# Nanobody substitutions on a helical face of a PadR domain protein

The binder covered a largely helical surface of the transcription regulator PadR C-terminal domain-containing protein from Chloroflexota, where nonpolar side chains lay among charged and polar ones. All structures and binding outcomes described here came from computational modelling, and none was measured.

Target sequence: MSAVLGKLKQLEKYVTLTGGTSHDPVLELALGKLVSREAIQLERQKARLQAQLEIFEQQYGMNTDVFYARFEQGELGDKMDFIEWAATCEMVGNLEKQLAALGTEKSDLQ

Starting nanobody sequence: QVQLVESGGGLVQAGGSLRLSCAASGLNFFLYTMGWFRQAPGKEREFVAAITSSGSTDYADSVKGRFTISRDNSKNTQYLQMNSLKPEDTAVYYCAAGVFRDARDPSDAVYWGQGTQVTVSS

This is the structural model for those sequences.
């Protein structure tokens, strides 16, 4: 179990025991800044990988969604570019899941 | 869920050897470049070694000739054989996975393990 998860569970228990009303605005702001900082880092990483996906799409004349479906079905072989393209696609999907988990409260503001 | 789990760290005397392993799950392992980074107390995390999906390797100058990275795709595992260990090799060693176009930049790794301690006594 990571030390970060342990600390988050401690904070959850503390806030729960105080009925969610004993915190001050400084704690709310600090936690929000940590979540926002993490989201910014993940978005930067995702943007770099999406730029690489666009390069592959232009090079091979195929959308990444179509590429990945065909690659998974064994239709394209295992050329080095296709291995990299597939890994990049998987990593973007994982980053999107992480961003969705961090951005639930923020997405409600739009 | 992607997990990278390191093992094989420990205490060893200078001149000794250790073999680190990193078992991966939750990803299509054969697609990824695998790597090792290390961090000594008070220092930035630094590149140690990487191995591409095709088996090409890269090493930091400080470990070249002493360390060997390898992978076994059938076991979803990469290895770092560390020979002729020096006190300056003391660090937490981290397994990493990604598409490292420049393998030396830790910001290009997407997946990280929790780290394993290597301590080399003089």
């Amino acid at each position: 179990m990571s030390a970060v998860l342990g600390k988050l569970k401690q904070l959850e228990k503390y806030v729960t025991l105080t009925g969610g009303t004993s915190h001050d605005p400084v704690l709310e702001l600090a936690l929000g800044k940590l979540v926002s900082r993490e989201a910014i880092q993940l978005e930067r990483q995702k943007a770099r990988l999406q730029a690489q996906l666009e390069i592959f799409e232009q090079q091979y004349g195929m959308n990444t969604d179509v590429f990945y479906a065909r690659f998974e079905q064994g239709e394209l072989g295992d050329k080095m570019d296709f291995i990299e393209w597939a890994a990049t696609c998987e990593m973007v999907g994982n980053l999107e899941k992480q961003l969705a988990a961090l951005g639930t409260e923020k997405s409600d503001l739009q | 869920q992607v997990q990278l789990v390191e093992s094989g760290g420990g205490l060893v005397q200078a001149g000794g050897s250790l073999r680190l392993s990193c078992a991966a799950s939750g990803l299509n392992f054969f697609l990824y470049t695998m790597g090792w980074f290390r961090q000594a107390p008070g220092k930035e995390r630094e590149f140690v070694a990487a191995i591409t999906s095709s088996g090409s390797t890269d090493y930091a100058d400080s470990v070249k000739g002493r360390f060997t990275i390898s992978r076994d795709n059938s076991k979803n595992t990469q290895y770092l054989q560390m020979n002729s260990l020096k006190p300056e090799d003391t660090a937490v060693y981290y397994c990493a996975a990604g598409v490292f176009r420049d393998a030396r930049d830790p910001s290009d790794a997407v997946y990280w393990g929790q780290g394993t301690q290597v301590t080399v006594s003089s």

Residues were numbered sequentially along each chain, without an antibody numbering scheme. Each candidate was built from, and compared with, the current lead, initially the starting nanobody. Substitutions always refer to the binder.

## CDR1 and CDR3 along the Ile83–Asn94 stretch

Tyr32Gly was predicted to diminish binding sharply. In CDR1, Tyr32 had rested against the target's Ala87 and Met91 and hydrogen-bonded to Glu90. Glycine could supply neither the ring nor the hydroxyl, and no reliable complex emerged.

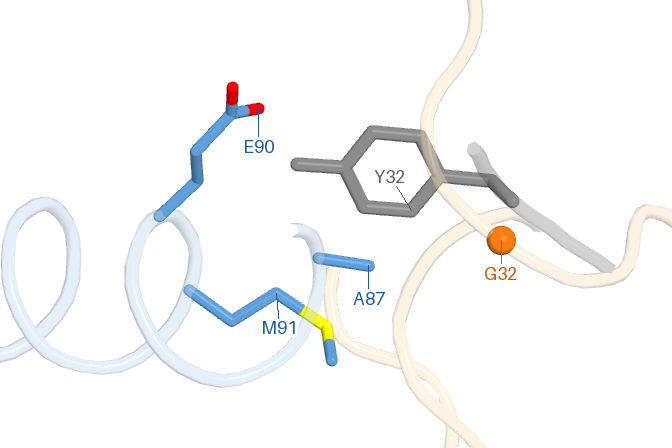
Tyr32Gly overlaid on the earlier pose near Ala87, Glu90 and Met91, with the old side chain gray, the new residue orange and target residues blue. The close-ups each come from a single predicted structure, whose polar contacts are dashed; the text goes by what most predictions agree on, which may be fewer bonds.

With Leu31Trp, predicted affinity fell steeply. This CDR1 leucine had nestled among the target's Phe71, Ile83, Ala86 and Ala87. The variant could not be placed with confidence, perhaps because the broad, rigid indole did not fit that hydrophobic patch.

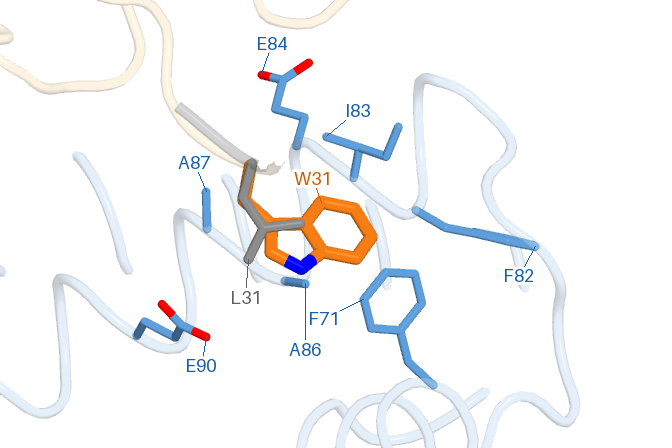
Leu31Trp overlaid on the earlier pose near target Phe71, Ile83, Ala86 and Ala87.

Tyr111Arg scored far below the current lead. The CDR3 tyrosine had lain against the target's Met91 and Asn94, whereas the arginine variant found no dependable binding position. A charged group may have been a poor cover for methionine.

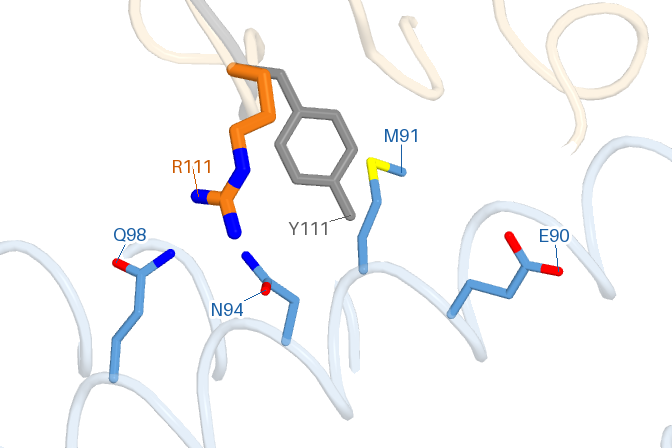
Tyr111Arg overlaid on the earlier pose near target Met91 and Asn94.

Phe30Gly + Leu31Phe + Tyr32Pro + Asp108Asn was expected to hurt badly. Phe30 and Asp108 had only grazed the target's Ile83 and Arg48, respectively, but Leu31 and Tyr32 had been closely engaged. The binding mode became uncertain. Losing Tyr32 could have sufficed, although the four effects were not separable.

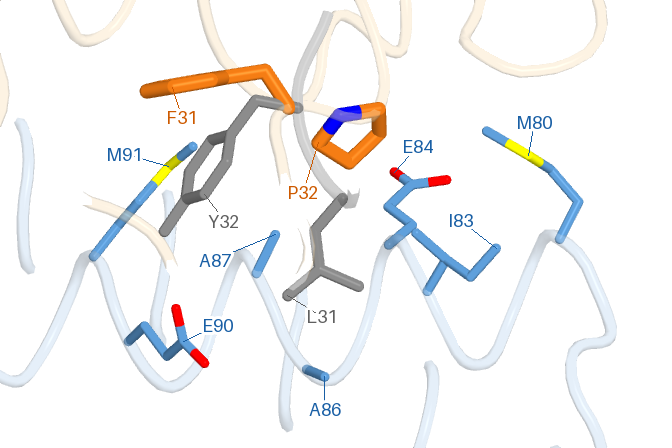
Leu31Phe + Tyr32Pro near target Ile83, Ala87, Glu90 and Met91.

For Tyr32Arg + Ser53Gly + Gly98Tyr + Val99Leu, predicted affinity dropped heavily. The candidate replaced Tyr32 and enlarged Val99, which had contacted the target's Glu84, Ala87 and Met91. Ser53 in CDR2 had lightly touched Met80 and Ile83, and Gly98 had brushed Met91. No credible complex remained to show which substitution mattered most.

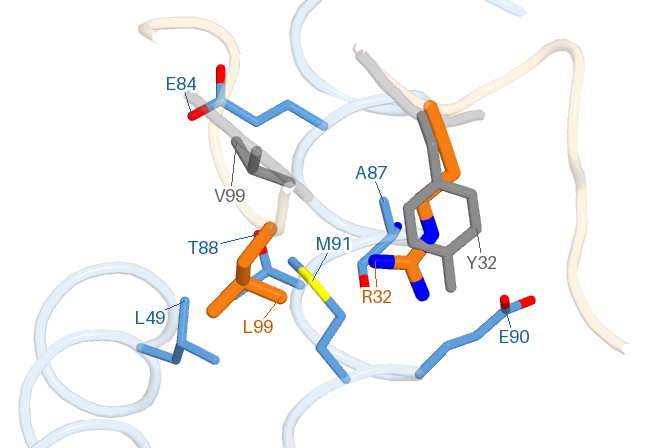
Tyr32Arg + Val99Leu overlaid on the earlier pose near target Glu84, Ala87, Glu90 and Met91.

Val110Ala was predicted to diminish binding greatly. This CDR3 valine had leaned on the target's Met91, and the variant's placement was unreliable. Alanine was probably too short to maintain that contact. The starting nanobody remained the current lead.

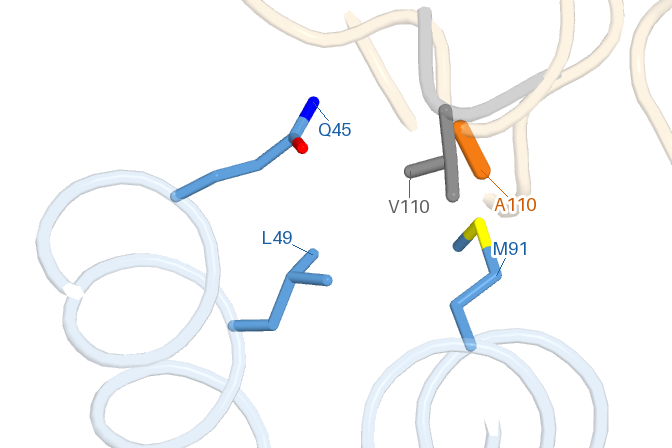
Val110Ala overlaid on the earlier pose near target Gln45, Leu49 and Met91.

## The edges around Phe71, Gln45 and Glu90

Phe30Tyr was predicted to boost binding and became the current lead. Phenylalanine had skimmed the target's Ile83, and tyrosine skimmed both Ile83 and Phe71. These faint CDR1 contacts explained little, but a salt bridge also appeared between binder Asp108 and target Arg48, suggesting a small shift across the interface.

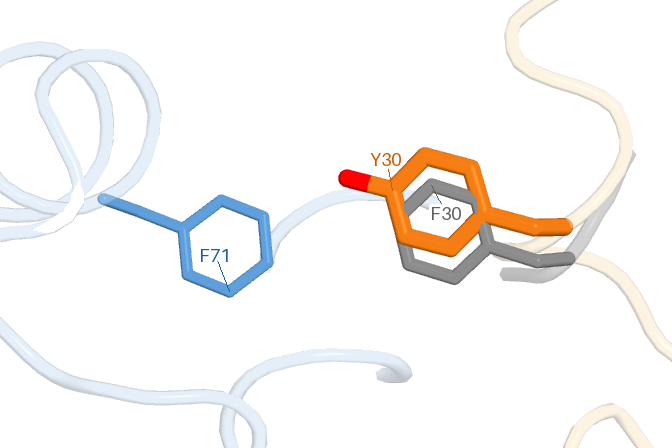
Phe30Tyr beside target Phe71.

Val110Gln scored below the current lead. Valine had contacted the target's Met91 and Leu95, while glutamine kept Met91 and hydrogen-bonded to Gln45. That bond apparently did not offset other CDR3 losses: the Asp108 salt bridge to Arg48, the Ala109 backbone hydrogen bond to Gln45 and the Tyr111 contact with Asn94.

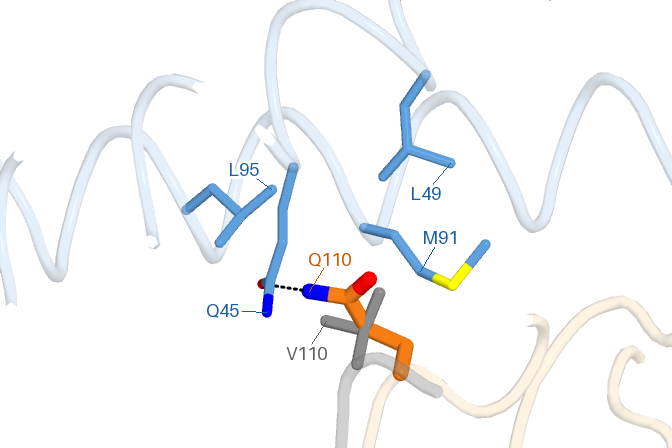
Val110Gln among target Gln45, Leu49, Met91 and Leu95.

Asn28Thr left predicted affinity essentially unchanged and was not adopted. In CDR1, asparagine had touched and hydrogen-bonded to the target's Glu90, and threonine bonded to it through both side chain and backbone. Binder Tyr32 also settled against Glu90, but contacts with the target's Leu95, Asn94 and Met1 lapsed, possibly cancelling the gain.

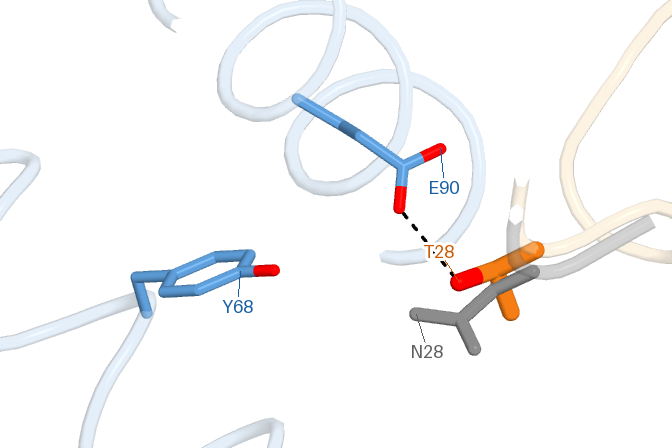
Asn28Thr near target Tyr68 and Glu90.

Asn28Val was expected to hurt severely. Valine still touched the target's Glu90 but could not replace the hydrogen bond, and binder Arg101 lost its salt bridge to Glu84. Because valine resembles threonine in shape but lacks the hydroxyl, the comparison suggested that this position needed a donor for the carboxylate.

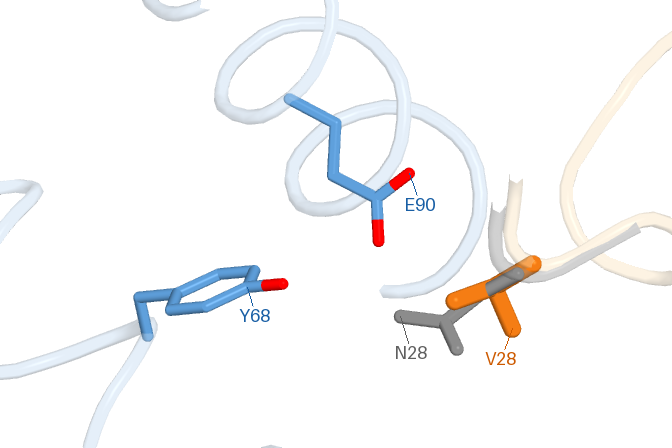
Asn28Val near target Tyr68 and Glu90.

## CDR3 and its supporting contacts

Predicted affinity rose with Ala109Phe, which was carried forward. Alanine's backbone hydrogen bond to the target's Gln45 gave way to a glancing contact, so the benefit was probably indirect. Elsewhere in CDR3, Phe100 now lay against the target's Arg48 and Leu49 and Arg101 against Met80, while Val99 left Glu84. The added ring may have reseated the loop.

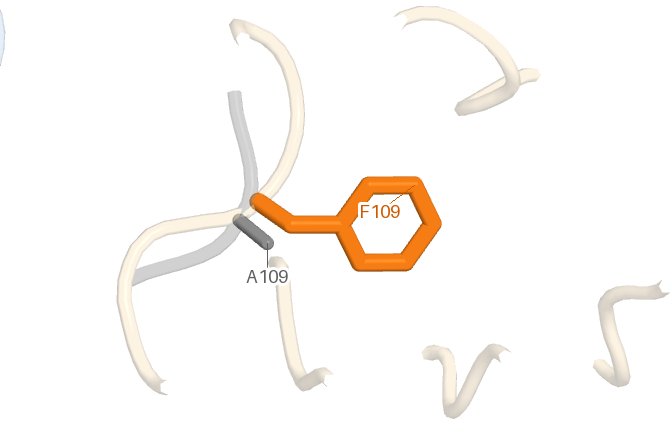
Ala109Phe, with no target residue near enough to be drawn.

Asn28Thr + Asp58Glu + Val110Gln + Tyr111Leu scored above the current lead and replaced it. Thr28 again bonded to the target's Glu90 through side chain and backbone, while CDR2 position 58 had no stable contact before or after. Gln110 kept Met91 but exchanged valine's contacts with Gln45 and Leu95 for Leu49. Leu111 retained Met91 and released Asn94, which framework Val2 now touched. Tyr32 also gained packing against Glu90, and Arg101 a hydrogen bond to the Met80 backbone.

No single substitution could be credited. Tested alone on an earlier lead, Asn28Thr had been neutral and Val110Gln unfavorable, so the neighboring Phe109 or Leu111 may have changed how glutamine fitted.

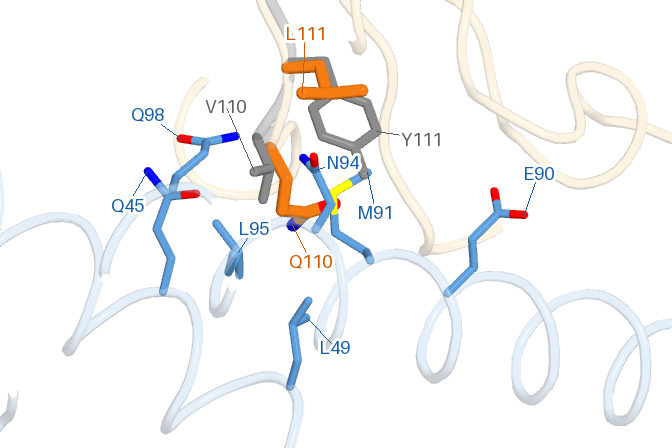
Val110Gln + Tyr111Leu near target Leu49, Met91, Asn94 and Leu95.

## CDR1 side chains and the Arg48 flank

Tyr32Ser was predicted to diminish binding. Tyrosine had spanned the target's Ala87, Glu90 and Met91 and hydrogen-bonded to Glu90, whereas serine held no lasting contact. Its hydroxyl presumably could not reach, and a new contact between binder Gln110 and target Gln45 did not compensate.

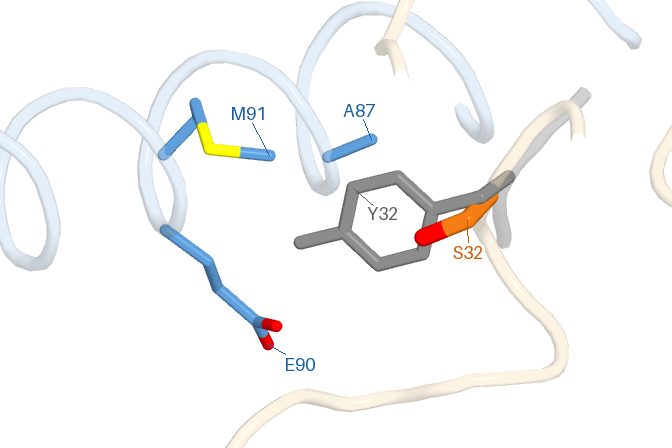
Tyr32Ser near target Ala87, Glu90 and Met91.

Ser107Phe scored about level with the current lead and was not retained. The CDR3 serine had made a backbone hydrogen bond to the target's Arg48. Phenylalanine instead lay along Arg44, Gln45 and Arg48, with a backbone bond to Gln45, which binder Phe109 and Gln110 also engaged. The added contacts brought no clear predicted gain, possibly because this polar flank offered little reward for a ring.

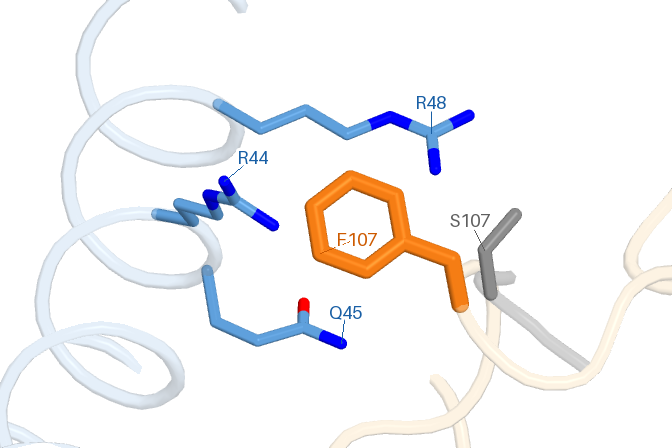
Ser107Phe near target Arg44, Gln45 and Arg48.

With Leu31Arg, predicted affinity held steady, and leucine was kept. Arginine preserved the contacts with the target's Phe71, Ile83, Ala86 and Ala87, adding a hydrogen bond to Tyr68 and a salt bridge to Glu72. Unlike tryptophan, its slender, flexible chain could apparently line the patch and reach polar partners beyond. Binder Ser54 and Gln110 gained contacts too, but Arg101 lost hydrogen bonds to Met80 and Glu84, which may have evened the balance.

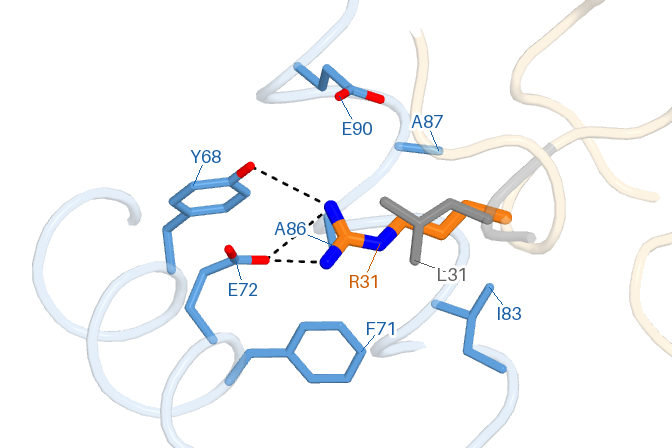
Leu31Arg near target Tyr68, Phe71, Glu72, Ile83 and Ala87.

Tyr30Gln was expected neither to help nor to hurt appreciably, and was not taken up. Tyrosine had by then been resting on the target's Ile83, while glutamine had no consistent partner. That contact therefore seemed dispensable in this lead, despite the earlier gain from Phe30Tyr.

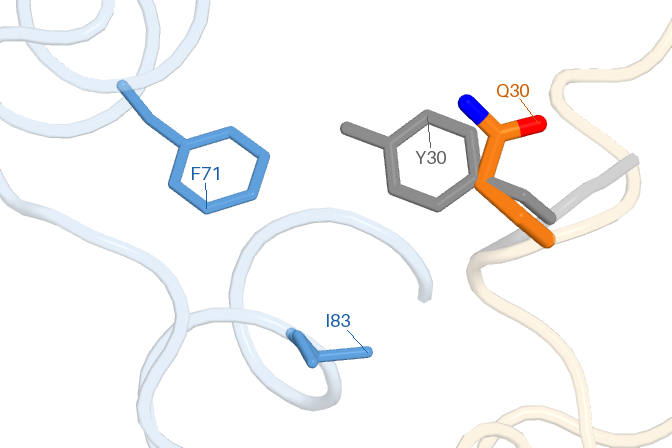
Tyr30Gln near target Phe71 and Ile83.

Leu27Tyr scored below the current lead. The CDR1 leucine had only brushed the target's Glu90, and tyrosine made no persistent contact. So small a change at the interface did not explain the decline, though the ring might have disturbed the loop's shape.

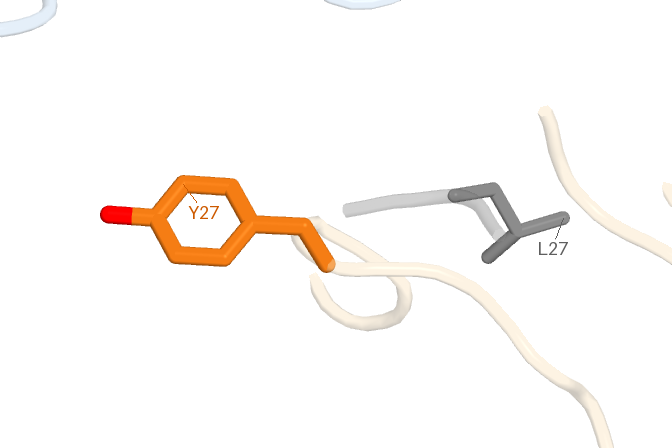
Leu27Tyr with the earlier binder overlaid on the new pose and no target residue near enough to be drawn.

## The interface as a whole

The best design carried Asn28Thr + Phe30Tyr + Asp58Glu + Ala109Phe + Val110Gln + Tyr111Leu. It scored far above the starting nanobody, and its interface was predicted with confidence.

Best design sequence: QVQLVESGGGLVQAGGSLRLSCAASGLTFYLYTMGWFRQAPGKEREFVAAITSSGSTEYADSVKGRFTISRDNSKNTQYLQMNSLKPEDTAVYYCAAGVFRDARDPSDFQLWGQGTQVTVSS

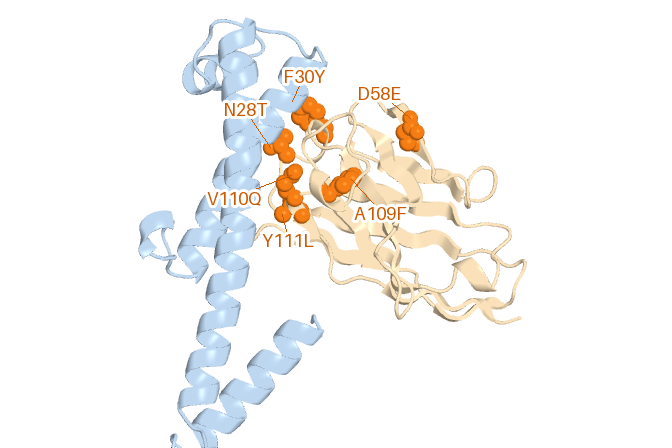
The whole complex, with the target pale blue, the binder pale orange and side chains differing from the start as orange spheres.

In CDR1, the predictions favored tyrosine at position 32 to cover the target's Ala87 and Met91 and bond to Glu90, with a second donor for Glu90, asparagine or threonine, at position 28. The Phe71–Ile83–Ala86–Ala87 patch accepted a nonaromatic chain, leucine or arginine, at position 31.

In CDR3, they favored keeping the target's Met91 covered by Val99 and by uncharged residues larger than alanine at 110 and 111, with glutamine at 110 favored only alongside other substitutions. Phenylalanine at 109 appeared to help Phe100 reach Arg48 and Leu49. The best design also paired Arg101 with the target's Asp81 and Glu84, and Asp108 with Arg48, although neither binder residue was varied alone.

The predictions argued against shortening Tyr32 or Val110, and against valine at 28, tryptophan at 31, arginine at 111 and tyrosine at 27. Extra contacts at the margins, as from Phe107 or Arg31, were not in themselves enough to raise predicted affinity.